Substitutions in a minibinder designed against adenylate isopentenyltransferase

The starting design was an 84-residue minibinder that laid its second helix across a patch of helices and loops on an adenylate isopentenyltransferase from flowering plants (Mesangiospermae). All structures and binding effects were computed rather than measured.

Target sequence: MEQSRHKNRKEKLVVILGATGAGKSKLSVDLATRFSSEIINSDKIQVYQGLEITTNQITIQDRHGVPHHLLGYLRHDDTELTPGDFRLTAANTVSDITSRGKLPIIAGGSNSFIHALLTEHYNPKIDPFSSESRISKSLRYDCCFIWVDVSETVLFEYLVKRVDEMMDSGMFEELSGFYDPVKFNKTRFGIRKAIGVPEFDEYFKTVEKREFDKTAYDKAVDDIKENTLRLAKRQIRKIEKLRDAGWEIKRVDATTSFKAVLMSFEGRRRREIWEMDVLEPSVKIVNRFLVKD

Starting design: MSLEEKYEYLLKLREKIKREIEEFKKRKKEVEEKIASGKVSEEERKDLKMELRFYLNFMILVNKKILRYTEEDIEEVERKIAKR

At one end of the interface, binder M50 rested against target F212 and K214, while binder R53 formed a salt bridge with target E173 and a hydrogen bond to the backbone of target M167. In the middle, binder F54, Y55 and F58 covered a largely hydrophobic surface. Farther along, binder V62, K65, I66 and Y69 met the target loop running from Y179 to V182.

Each mutant was made from, and compared with, the best design so far, termed the reference. All substitutions were in the binder, and all residues numbered above 84 belong to the target.

E51D shortened a glutamate that only grazed target F212. Under E51D, predicted binding to the target was far worse, and the starting design remained the reference. The mutant could not be placed on the target with confidence, and the marginal original contact did not explain so large an effect.

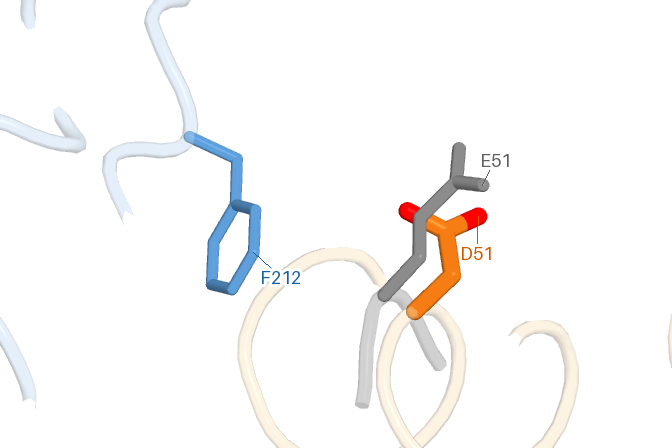
Binder substitution E51D is shown near target F212, with the old side chain in gray, the new one in orange and the target in blue. Only one of the repeated predictions is pictured each time, with dashes for its possible hydrogen bonds; the text goes by what most predictions agree on, which may be fewer bonds.

V62Y enlarged a valine that lay against target Y179 and P181. When assessed, this binder was predicted to outperform the reference, and V62Y was carried forward. The tyrosine kept both contacts and also reached target E208, forming a hydrogen bond. Its greater length and polar tip probably allowed it to engage an acid that the valine had left free.

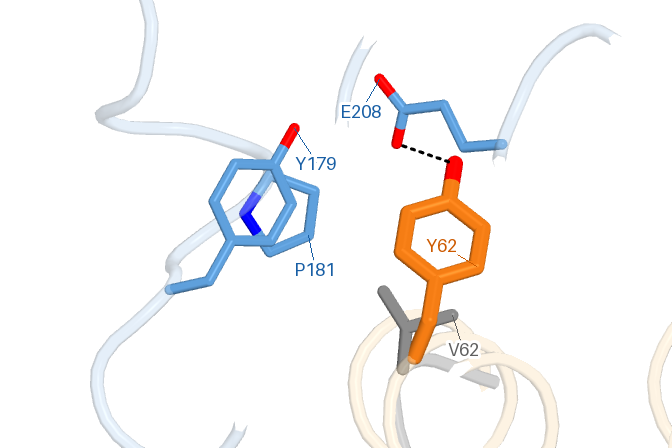
V62Y is shown with target Y179, P181 and E208.

Y55A and Y69G removed two tyrosines, the first touching target V207, E211 and F212, the second touching V182 and hydrogen-bonding to D180. The variant probably bound the target far worse, according to the prediction, and was discarded. No reliable binding mode emerged. Losing two aromatic contact surfaces, or placing a flexible glycine in a helix, could have been responsible.

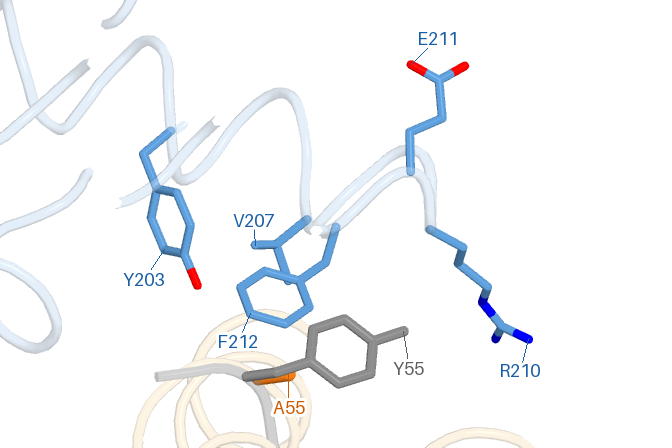
Y55A is shown with target Y203, V207, R210, E211 and F212.

E51K and F54H were made together. E51 had brushed target F212, while F54 had contacted F172, F212 and Y217 and made a backbone hydrogen bond to Y203. In terms of predicted binding, the pair made the binder superior to the reference, and both were retained alongside V62Y. K51 settled against F212, and H54 kept the contacts with F172, Y217 and Y203. Target E211 also gained a salt bridge from R27, on the binder's first helix, and a hydrogen bond from Y55. A positive charge may have suited the surroundings of E211 better than a negative one, although neither substitution was tested alone.

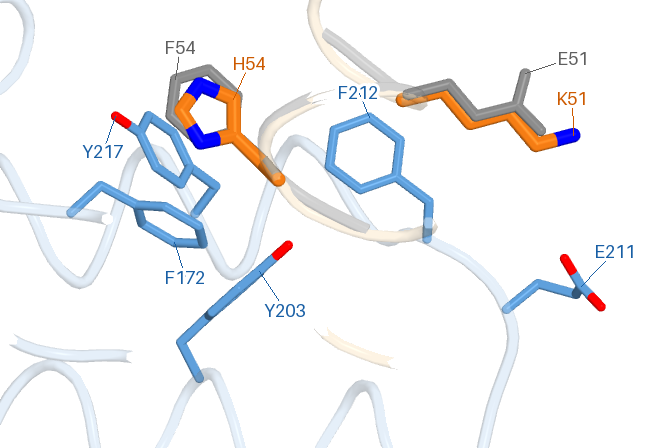
E51K and F54H are shown with target F172, Y203, E211, F212 and Y217.

Y55F and Y62I replaced the tyrosines that hydrogen-bonded to target E211 and E208, respectively. With both in place, modelled binding was far weaker than for the reference, and neither was kept. F55 touched only E211, I62 touched Y179 and P181, and binder M50 and K51 lost contacts. Removing the hydrogen-bond donors to both acids plausibly contributed.

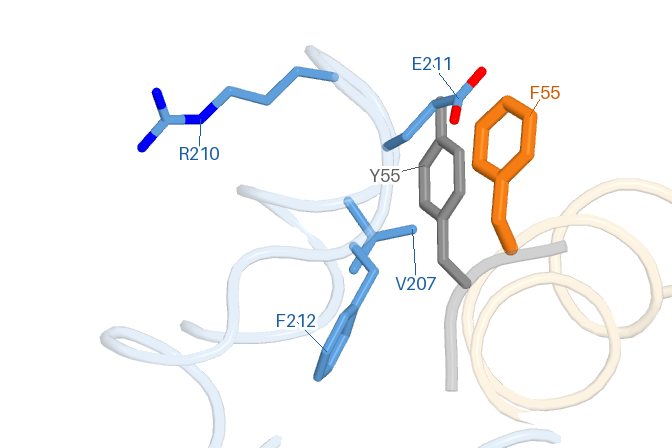
Y55F is shown with target V207, R210, E211 and F212.

Y62V restored the original valine where tyrosine had contacted target P181 and hydrogen-bonded to E208. When Y62V was introduced into the reference, predicted binding declined, so the reference stood. The valine lay against Y179 and P181 without reaching E208, and binder M50 and K51 again lost contacts. This mirrored the result for V62Y and supported the inference that engaging E208 was useful.

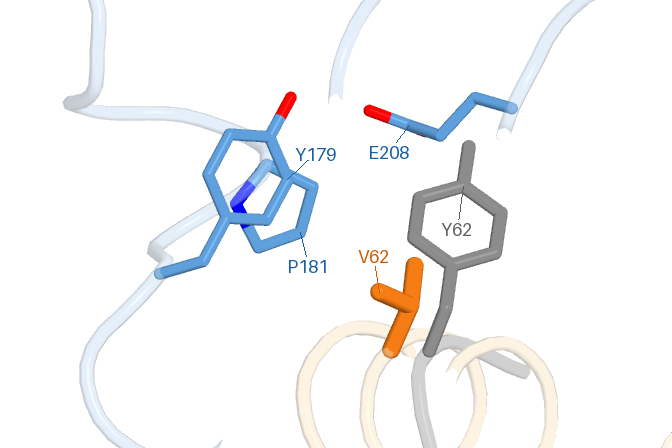
Y62V is shown with target Y179, P181 and E208.

R27Y and K65R altered the arginine paired with target E211 and the lysine that hydrogen-bonded to the backbone of target S176, G177 and Y179. Under these substitutions, computed binding was far worse, and both were dropped. Y27 made no stable target contact, and Y55 lost its hydrogen bond to E211. R65 gained a salt bridge with D180 but released S176. The new ion pair apparently could not offset the losses at the two sites.

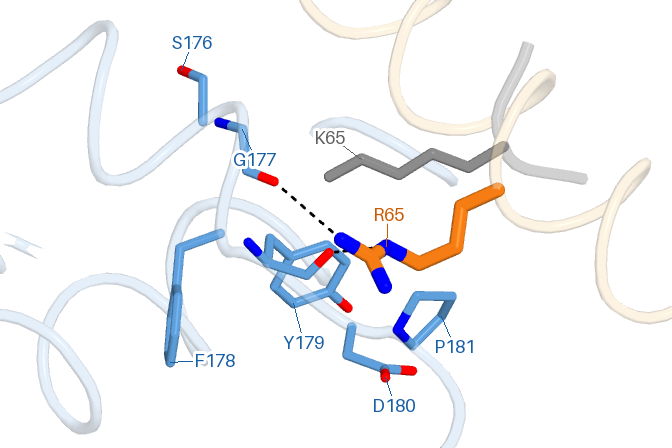
K65R is shown with target residues S176 to P181.

K65Y changed the same backbone-binding lysine on its own. On assessment, the binder was predicted to underperform the reference by a wide margin and was not retained. Its position on the target was uncertain. A lysine ammonium group can donate hydrogen bonds to several clustered carbonyl oxygens at the end of a helix, an arrangement that a bulky, neutral tyrosine probably could not reproduce.

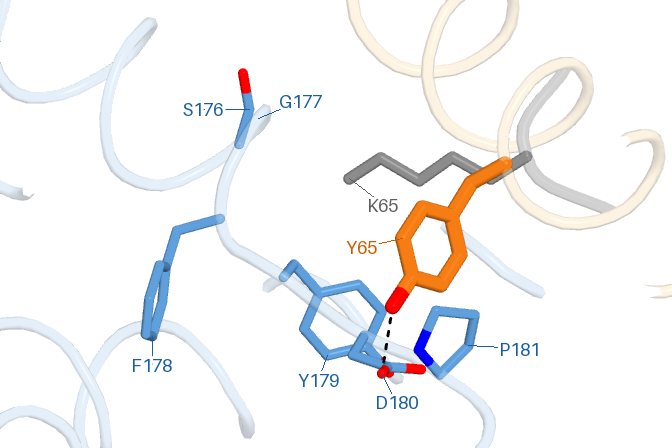
K65Y is shown with target residues S176 to P181.

Y55P and F58R replaced two central aromatic residues, Y55 against target V207, E211 and F212, and F58 against Y179, F204 and V207. This variant was expected to bind the target far worse and was set aside. The modelling gave no dependable complex. Proline tends to disrupt a helix, and arginine would bring charge onto a hydrophobic patch, so either could have contributed.

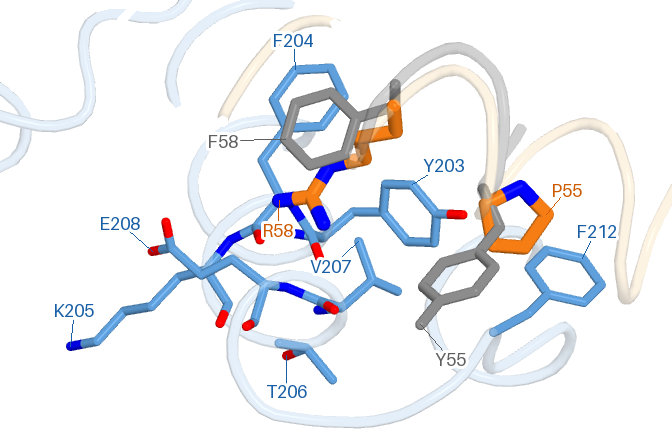
Y55P and F58R are shown laid onto the reference pose, with target residues Y203 to E208 and F212.

M50L and L61T changed a methionine touching target F212, K214 and Y217 and a leucine touching S176. In terms of modelled binding, they made the binder far inferior to the reference, which was left unchanged. L50 kept F212 and K214 but lost Y217, and T61 had no consistent partner on the target. Both replacements may have been too short to fill their sites.

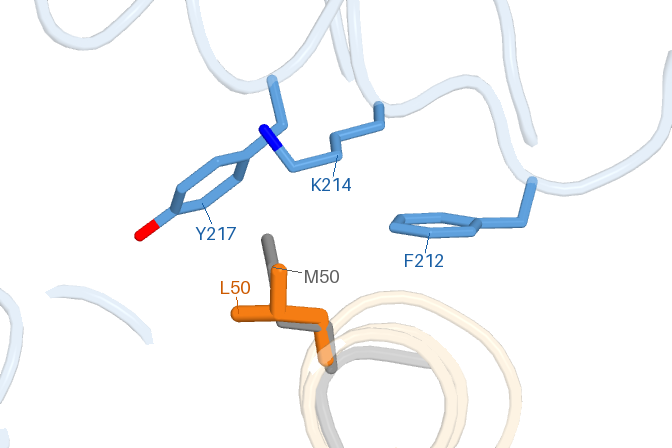
M50L is shown with target F212, K214 and Y217.

R27N and Y55R replaced both polar partners of target E211, of which Y55 also contacted V207 and F212. With the pair in place, predicted binding was weaker than for the reference, and it was not adopted. N27 had no lasting target contact, while R55 hydrogen-bonded to the backbone of V207 and R210. These bonds seemingly did not compensate for the lost aromatic packing and hold on E211.

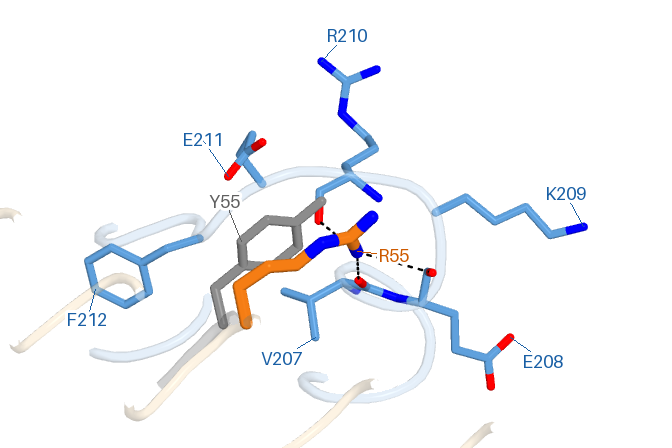
Y55R is shown with target residues V207 to F212.

H54Y enlarged the ring that sat against target F172 and Y217. When H54Y was introduced, computed binding held roughly steady, and the reference kept its histidine. Y54 preserved those contacts and the backbone hydrogen bond to Y203, and added a hydrogen bond to Y217. The site appeared to accept different aromatic rings, and the extra bond brought no evident benefit.

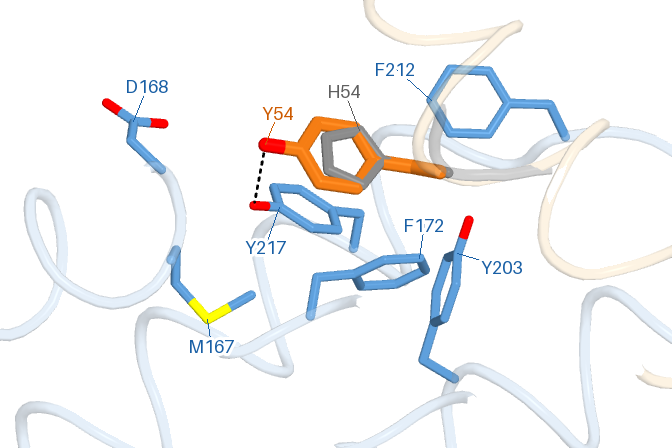
H54Y is shown with target M167, D168, F172, Y203, F212 and Y217.

Y62V and I66K replaced the tyrosine bonded to target E208 and an isoleucine that touched P181 one helical turn away. Under this pair, predicted binding to the target was better, and the mutant became the reference. V62 contacted Y179, P181 and E208, while K66 stayed against P181 and formed a salt bridge with E208. Because Y62V alone had been unfavorable in the same background, the gain pointed to I66K, at least beside valine. The lysine probably took over the polar interaction with E208, while its aliphatic stem preserved the packing on the proline.

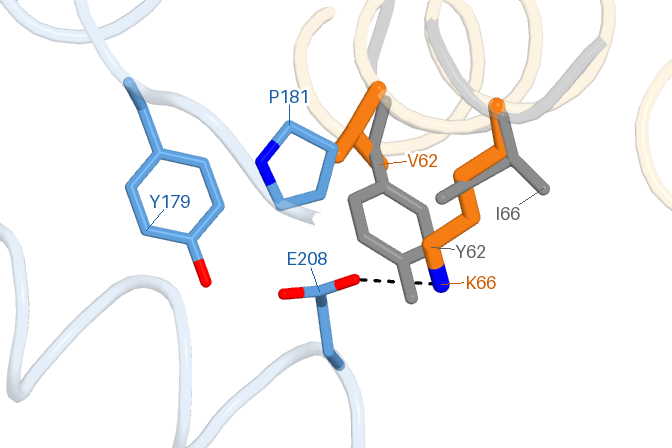
Y62V and I66K are shown with target Y179, P181 and E208.

K51W put a large aromatic ring in place of the lysine lying against target F212. By prediction, the K51W variant probably bound the target worse, and the lysine stayed. W51 still touched F212, so the contacts did not explain the decline, although loss of positive charge near an acidic surface was one possibility.

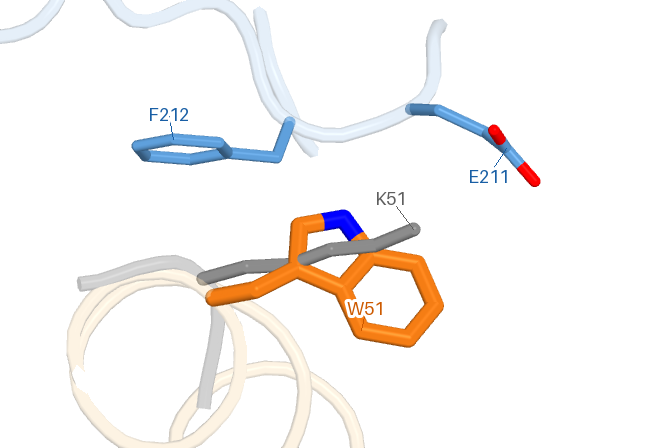
K51W is shown with target E211 and F212.

F58I exchanged the ring contacting target Y179, F204, V207 and E208 for a smaller, branched side chain. In terms of expected binding, F58I made the binder inferior to the reference, and it was rejected. I58 kept F204 and V207 and gained F172, but lost Y179 and E208, and the hydrogen bonds of binder H54 rearranged. A flat phenyl ring probably spanned this patch better.

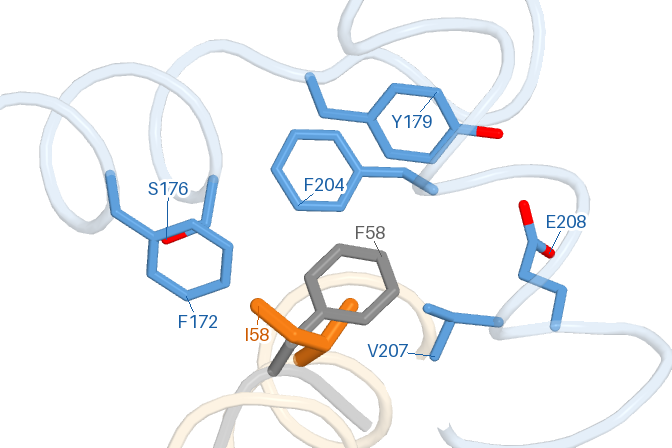
F58I is shown with target F172, S176, Y179, F204, V207 and E208.

F58W and K65R enlarged that same phenylalanine and the lysine bonded to the backbone of target S176, G177 and Y179. With both in place, computed binding was far weaker than for the reference, and neither was carried forward. W58 touched S176, Y179 and F204 but no longer V207 or E208. R65 again lacked the bond to S176, this time without a salt bridge to D180. Both sites may have been sensitive to shape, but their contributions could not be separated.

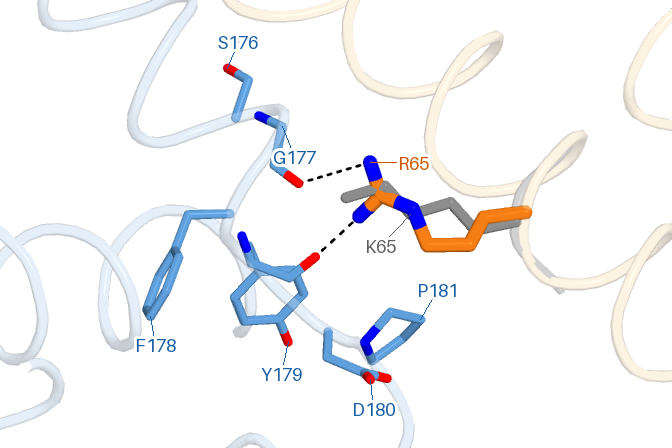
K65R is shown with target S176, G177, F178, Y179, D180 and P181.

K51M and Y69W replaced the lysine beside target F212 and the tyrosine that touched V182 and hydrogen-bonded to D180. When they were introduced into the reference, predicted binding declined, and both were discarded. M51 kept F212, while W69 lay against P181 and V182 and lost D180. The missing hydrogen bond, the missing charge at position 51, or both may have accounted for the result.

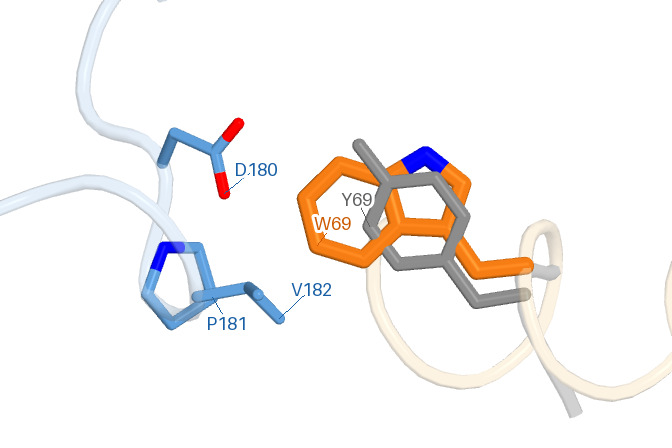
Y69W is shown with target D180, P181 and V182.

The best design overall carried E51K, F54H and I66K, with position 62 returned to its original valine. It was predicted to bind far better than the starting design, and its interface was modelled with confidence.

Final design: MSLEEKYEYLLKLREKIKREIEEFKKRKKEVEEKIASGKVSEEERKDLKMKLRHYLNFMILVNKKKLRYTEEDIEEVERKIAKR

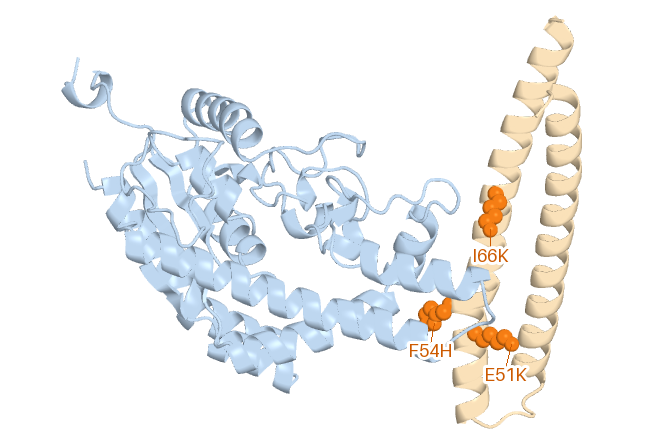
The whole final complex is shown with the target in pale blue, the binder in pale orange and the side chains changed by E51K, F54H and I66K as orange spheres.

The predictions favored a binder helix with an aromatic center and positively charged flanks. In the center, they favored phenylalanine at 58 against target Y179, F204 and V207, tyrosine at 55 against V207, E211 and F212, and a ring such as histidine or tyrosine at 54 against F172 and Y217. On the flanks, they favored lysine at 65 for the target backbone at S176, G177 and Y179, and lysine at 51 beside F212. They also favored a polar partner for target E208, either tyrosine at 62 or, better, lysine at 66 with valine at 62. Binder R27, R53 and Y69 engaged the target acids E211, E173 and D180, and M50 and L61 added packing, although none of these was varied alone.

The changes to avoid, by these predictions, were aspartate or tryptophan at 51, isoleucine at 58 and tyrosine at 65. Paired substitutions also argued, less directly, against arginine at 65, tryptophan or arginine at 58, shorter side chains at 50 and 61, and replacing R27 or the tyrosines at 55 and 69.